# Nanobody interface changes against ribosomal protein L14e

The target is 50S ribosomal protein L14e from Bacillota.

Target sequence: MEEYIGRIARSKAGRDKGGRFAIVGRADEAHVLIADGEAHRLAKPKKKKLMHLAFERARVEDIEALLALPGGVADAALRKALGQKEEGGIACPNQM

Starting nanobody, numbered sequentially along its chain: QVQLVESGGGLAQAGGSLRLSCAASGRTFSVALYAWFRQPPGKEREFVAAGSGRGSITYYADSVKGRFTISRDNAKNTVYLQMNSLKPEDTAVYYCAAREATYRYNSDDYYYWGQGTQVTVSS

Computed backbone of the complex, before any changes:
Amino acid sequence: MEEYIGRIARSKAGRDKGGRFAIVGRADEAHVLIADGEAHRLAKPKKKKLMHLAFERARVEDIEALLALPGGVADAALRKALGQKEEGGIACPNQM
Amino acid sequence: QVQLVESGGGLAQAGGSLRLSCAASGRTFSVALYAWFRQPPGKEREFVAAGSGRGSITYYADSVKGRFTISRDNAKNTVYLQMNSLKPEDTAVYYCAAREATYRYNSDDYYYWGQGTQVTVSS
């Protein structure tokens, strides 16, 4: 079981500092793969040290299904999932 | 090997409704995603809708949001596409597709495909 896959984290370091990402893979004991569907798309996720990430309680729901979407759709779905965090309002209730 | 069989296509008038079915059979596997694609005349195949294997999450192309609904009946291993408020531009061959669960993204991942069912919407 990949405990980290589907978790959301913010980068604490580097050019990605402050950015919000989903964990989409495990590279090794100390590194994961991150993507946001924009700067780091799912076809080319970025390797990141775990110690450089601050994990949120929120997760991407049903990450396995998201990763199975067609390429452009998957990146768009990821951007939407990452953009719906606490942006000063209630998430749109008409989506399932 | 998994087989997908579409049904429910046909002729509809603009504003009307159709319900497509996709029955899955064959050896069991963990389905991560059921999807509907369509190919309009003279155009490339395009994504329409997808639902997770668990049924908890759905995704729709912008052109069909609010008009089409994907759903599933786990007991029957069947996925549905309810198409309401049909428009002539919905005319296409509709394909059911499915993918196995995966923990990694791969743009070359294989879909299982149905043979397709024709939907024609007249004005």

The structures and binding effects described here may be plausible, but all are computed rather than measured.

## The CDR2 and CDR3 loops

Q: Binder I57, in CDR2, rests against target E61 and D62. What does I57P do?

A: The mutant is predicted to bind more tightly and becomes the working design. P57 touches only E61, and binder S56 loses its hydrogen bond to target D62. The contacts do not explain the gain, though proline may stiffen the loop in a useful shape.

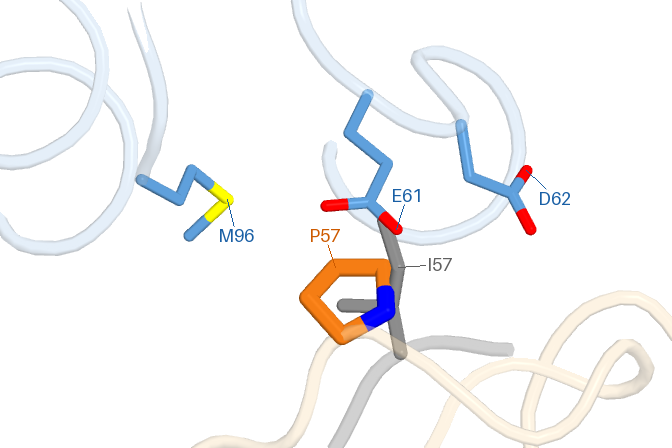
I57P near target E61, D62 and M96, with the old side chain gray, the new one orange and target residues blue. In every panel, a dashed line is a polar contact in that particular model; the text goes by what most predictions agree on, which may be fewer bonds.

Q: Binder Y110, in CDR3, has no lasting contact with the target. How does Y110G fare?

A: It comes out ahead in the prediction and is kept. G110 makes no steady contact either, so the effect is probably indirect, perhaps through the way CDR3 settles without the bulky ring.

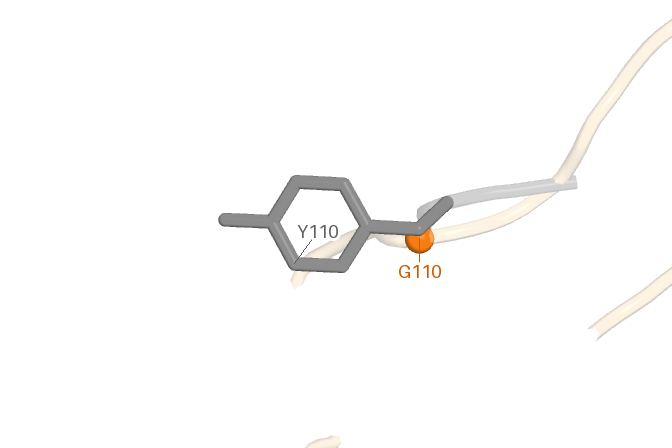
Y110G, with no target residue close enough to be drawn.

Q: In CDR3, binder R99 lies against target A68 and hydrogen-bonds to its backbone, while binder N106 grazes target L67. What follows from R99K+N106S?

A: The pair is predicted to be tolerated, without gain, and is not kept. K99 still touches A68 but lacks the hydrogen bond, and S106 stays at the fringe of L67. Lysine's long side chain may preserve enough of arginine's packing.

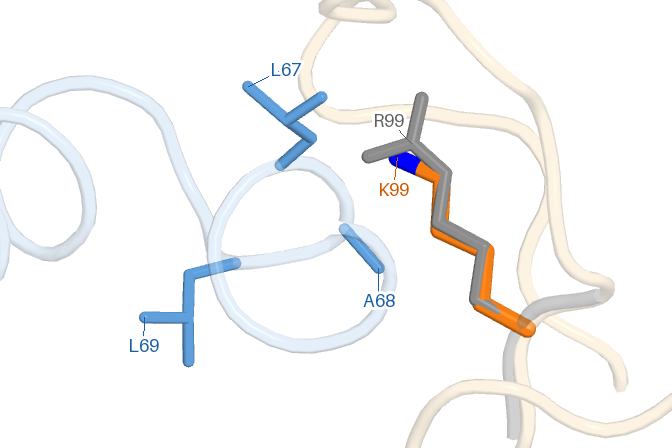
R99K beside target L67, A68 and L69.

Q: In the working design, binder Y103 of CDR3 leans on target M1. What is the effect of Y103N?

A: Predicted binding is about the same, and Y103 stays. The smaller asparagine only brushes target I5 and V24, which suggests that an aromatic ring here contributes little.

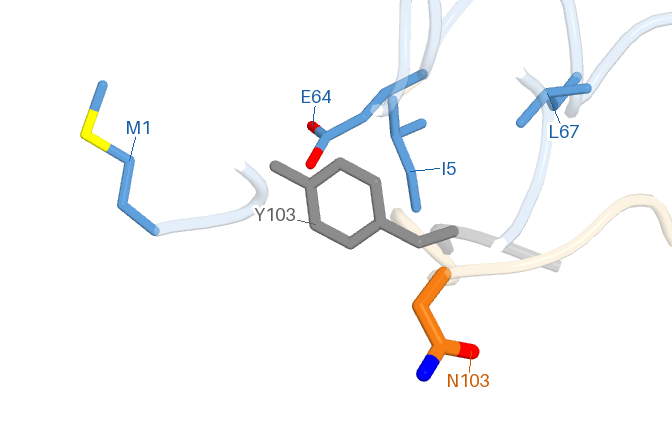
Y103N with target M1, I5, E64 and L67.

Q: Binder Y59, in CDR2, sits against target L69 and A77, and binder Y103 against target M1. How does Y59K+Y103W compare?

A: By the model, this mutant is far less likely to bind, and it is dropped. It cannot be placed reliably on the target, so its contacts are unknown. Putting a charge where a ring covered nonpolar side chains is a plausible cause, but the bulkier tryptophan could also contribute.

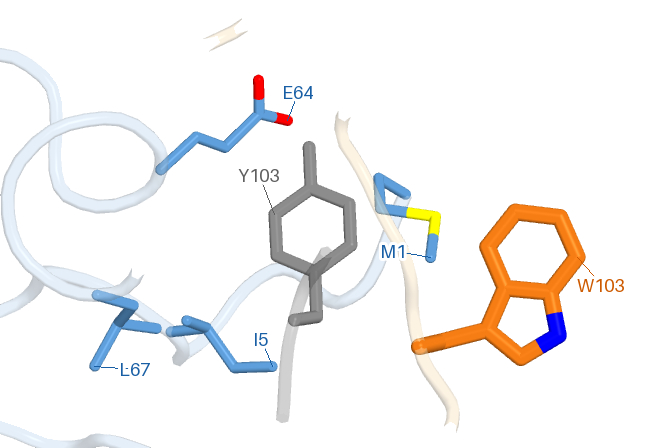
Y103W, with the mutant laid onto the earlier design's pose, near target M1, I5, E64 and L67.

## CDR1 and the edge beside target E61

Q: Binder F29, in CDR1, makes no steady target contact, and binder S56, in CDR2, now hydrogen-bonds to target E61. What happens with F29S+S56T?

A: The mutant comes out level in the prediction and is not adopted. S29 also lacks a lasting contact, while T56 retains the bond to E61, as expected of another small side chain with a hydroxyl.

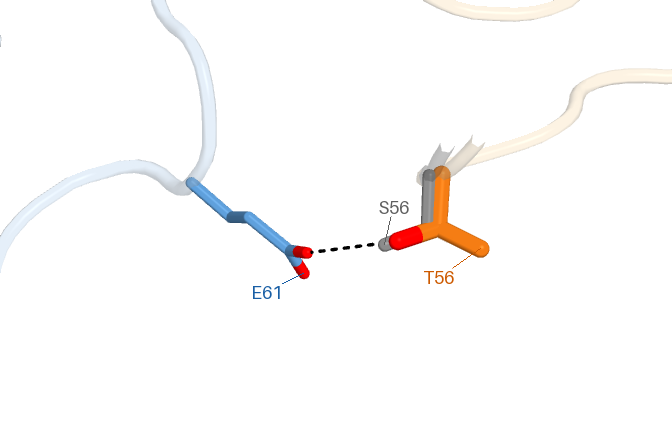
S56T next to target E61.

Q: What if S56H replaces that same binder serine, the partner of target E61?

A: This change is predicted to be tolerated, leaving the working design as it is. H56 only skims target E61 and D62, and binder A32 loses its contact with target E64. The hydrogen bond from position 56 therefore seems dispensable.

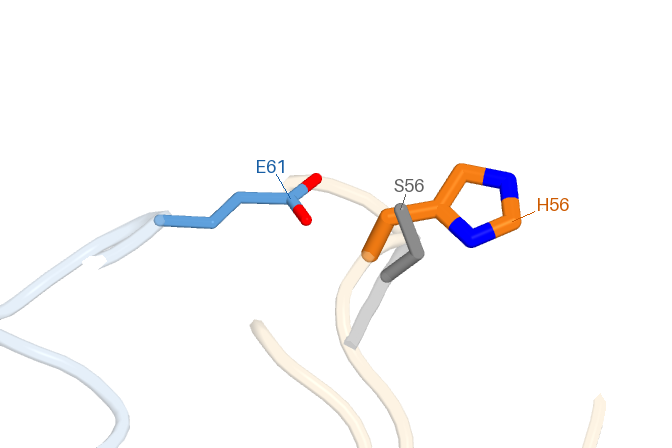
S56H next to target E61.

## Around the target helix and the loop that follows it

Q: Binder R99 touches target A68 and bonds to its backbone, while binder S107, also in CDR3, lightly contacts target G71. What does R99K+S107G do?

A: The pair is predicted to be advantageous, and both changes enter the working design. Here K99 keeps both the packing and the hydrogen bond, G107 grazes target L69 and P70, and binder D108 gains a hydrogen bond to the backbone of target G71. Glycine may let the loop bend to make that bond. R99K brought no gain alongside N106S, which hints at a role for G107, but neither change is tested alone.

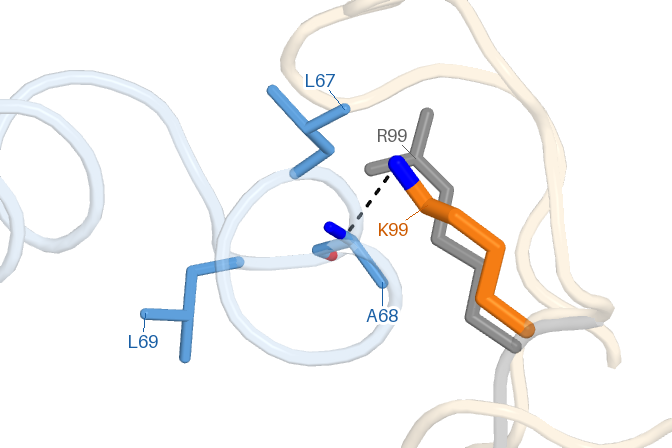
R99K with target L67, A68 and L69.

Q: Binder Y103 now rests on target I5, and binder Y111, in CDR3, hydrogen-bonds to the backbone of target A68. How does Y103F+Y111L fare?

A: It is predicted to bind much more weakly and is set aside. F103 lies against target E64, while L111 has no steady contact. Since position 103 accepted asparagine, losing contact at 111 is the likelier cause, although the pair leaves this unproven.

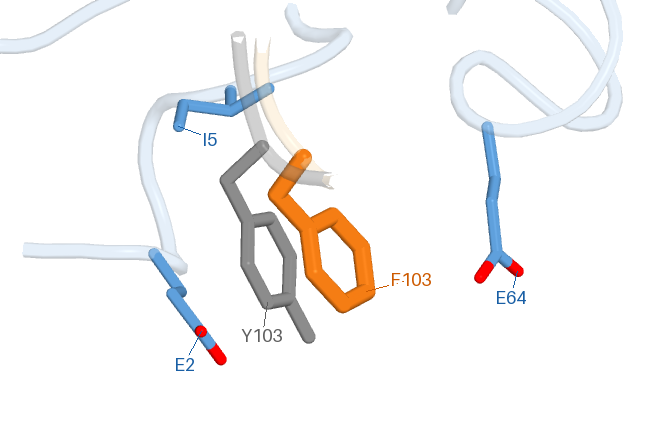
Y103F among target E2, I5 and E64.

Q: Binder K99 meets target A68 through packing and a backbone hydrogen bond, and binder Y103 touches target I5. What comes of K99M+Y103R?

A: This mutant falls far behind in the prediction and is not kept. M99 touches A68 without the bond, and R103 finds no lasting partner. Binder Y105 also loses contact with target L42 and L67, and binder D108 loses its bond to target G71. These wider losses suggest that CDR3 has shifted, which either change could cause.

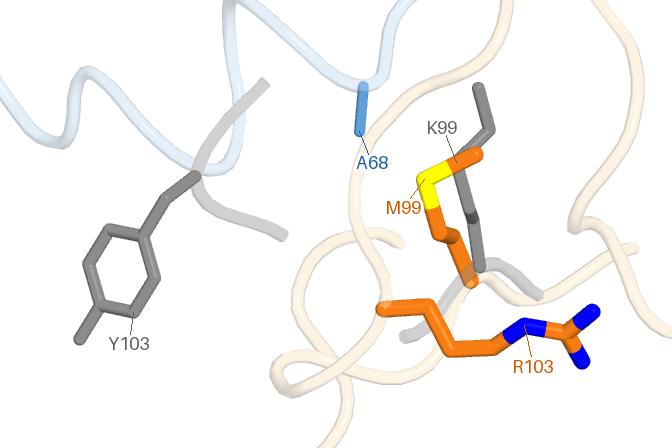
K99M+Y103R near target A68, with the old binder laid onto the new pose.

Q: Binder L33, in CDR1, nestles against target A65, A68 and L69, while binder R104, in CDR3, just reaches target L67. What is the effect of L33P+R104N?

A: The pair is predicted to be severely damaging, so both original residues stay. P33 touches only A68, N104 has no steady contact, and binder A32 no longer rests on target E64. Proline probably covers this nonpolar patch less well than leucine and may distort the backbone, but the loss of arginine could matter too.

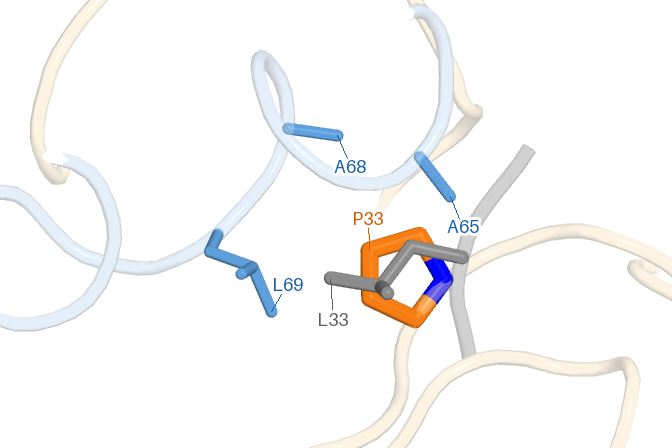
L33P facing target A65, A68 and L69.

Q: In CDR3, binder T102 brushes target E64, and binder Y111 bonds to the backbone of target A68. How does T102V+Y111F compare?

A: The model makes this mutant more likely to bind, and it becomes the working design. V102 settles against target L67 and F111 against target P70, while binder K65 no longer sits close to the like charge of target K80. Both changes remove a hydroxyl and gain a nonpolar contact, so either may help. Position 111 apparently can do without its hydrogen bond if it still engages the target, as leucine did not.

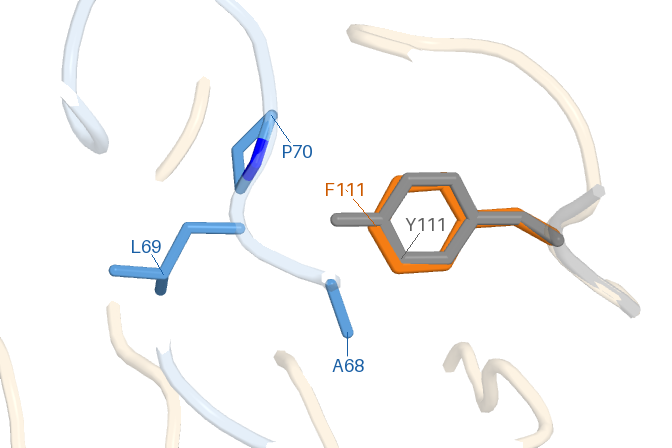
Y111F beside target A68, L69 and P70.

## The acidic patch and nearby target L67

Q: Binder S52, in CDR2, hydrogen-bonds to target D62. What does S52I do?

A: Binding becomes far less likely, by the model, and S52 is retained. No dependable placement emerges for the mutant. Isoleucine's side chain cannot form the hydrogen bond, and its branched, nonpolar bulk probably fits poorly beside the carboxylate.

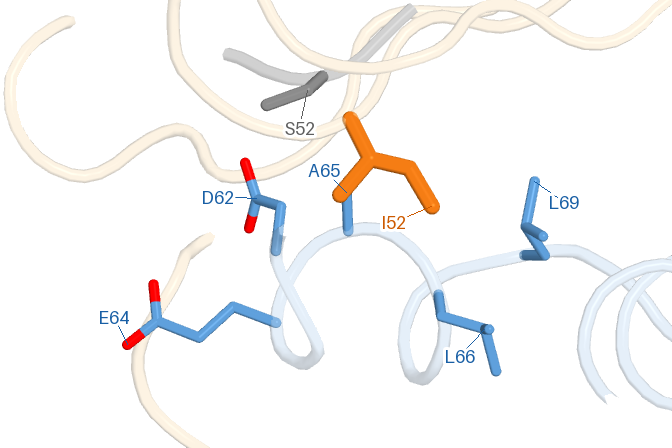
S52I, with the mutant laid onto the earlier design's pose, near target D62, E64, A65, L66 and L69.

Q: Binder P57 lies against target E61. What happens with P57S?

A: The prediction is essentially unchanged, so proline stays. S57 touches target D62 and hydrogen-bonds to it through both backbone and side chain, while binder R54 and A101 gain packing against target E64. These additions may merely offset the loss of proline's rigidity, so extra contacts need not mean tighter predicted binding.

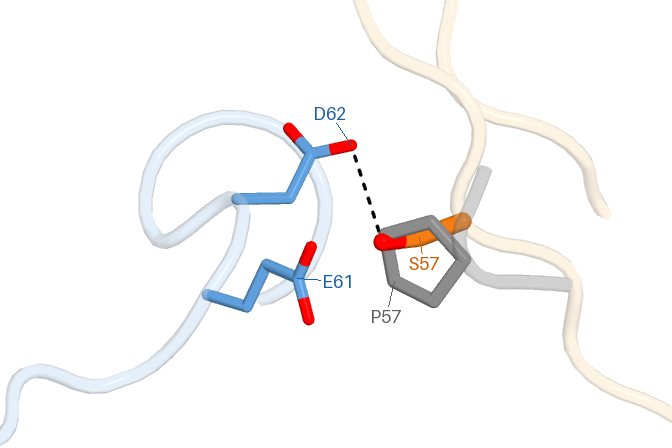
P57S with target E61 and D62.

Q: Binder V102 sits against target L67. How does V102F fare?

A: It comes out far behind in the prediction and is discarded. F102 loses the contact with L67 and only grazes target E64. The ring is probably too large for the space that valine or threonine can occupy.

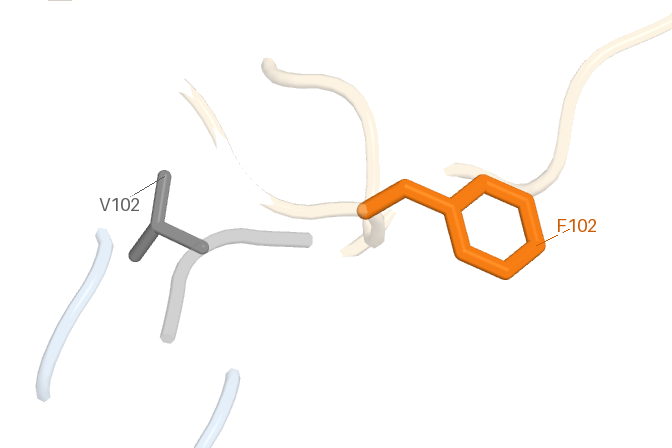
V102F, with the old binder laid onto the new pose and no target residue close enough to be drawn.

Q: Binder R54, in CDR2, forms a salt bridge with target E64. What is the effect of R54N?

A: The mutant is predicted to bind far more weakly, and R54 remains. N54 hydrogen-bonds to target D62 instead. A short, neutral amide apparently cannot replace arginine's reach and positive charge on this acidic surface.

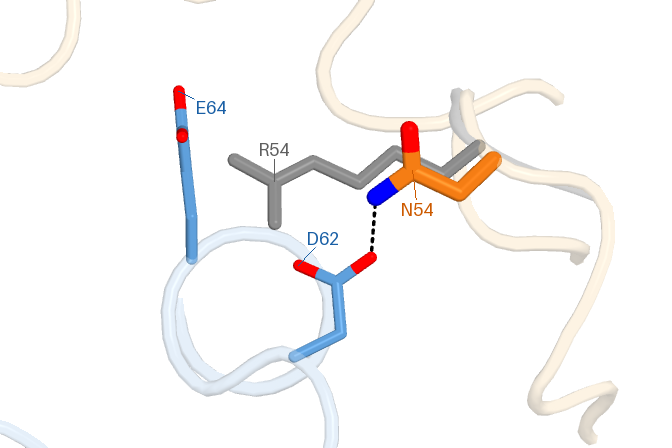
R54N near target D62 and E64.

## The whole interface

The best design carries I57P+R99K+T102V+S107G+Y110G+Y111F. It comes out far ahead of the starting nanobody in the prediction, and its interface is modelled with confidence.

Final sequence: QVQLVESGGGLAQAGGSLRLSCAASGRTFSVALYAWFRQPPGKEREFVAAGSGRGSPTYYADSVKGRFTISRDNAKNTVYLQMNSLKPEDTAVYYCAAKEAVYRYNGDDGFYWGQGTQVTVSS

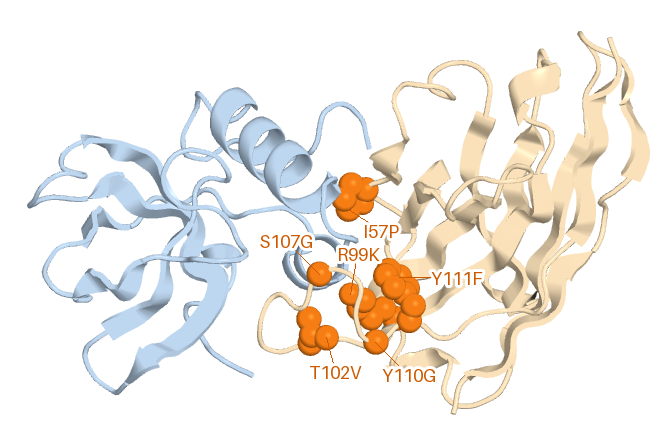
The final complex, with the target pale blue, the binder pale orange and side chains that differ from the start as orange spheres.

The predictions favor a binder that covers the nonpolar stretch from target A65 to A77. Binder L33 and Y59 meet target L69, while framework F37 and F47 join F111 around target P70. Binder V102 and Y105 cover target L67, with Y105 also reaching target L42, A43 and A74. Position 102 appears to need a compact side chain and 111 an aromatic one. The roles of F37, F47 and Y105 rest on modelled contacts alone.

At the acidic patch, the predictions favor a small hydrogen-bond donor at binder position 52 for target D62 and a long, positive side chain at 54 for target E64. Binder K99 and D108 add hydrogen bonds to the target backbone. Proline or serine suits binder position 57, and glycines at 107 and 110 may help CDR3 settle. Position 56 accepts threonine or histidine, and 103 accepts asparagine.

The clearest things to avoid in the binder are nonpolar bulk at 52, a short neutral residue at 54 and a large ring at 102. The predictions also argue against L33P, Y59K, K99M and Y111L, though less firmly, because each is seen only alongside another change.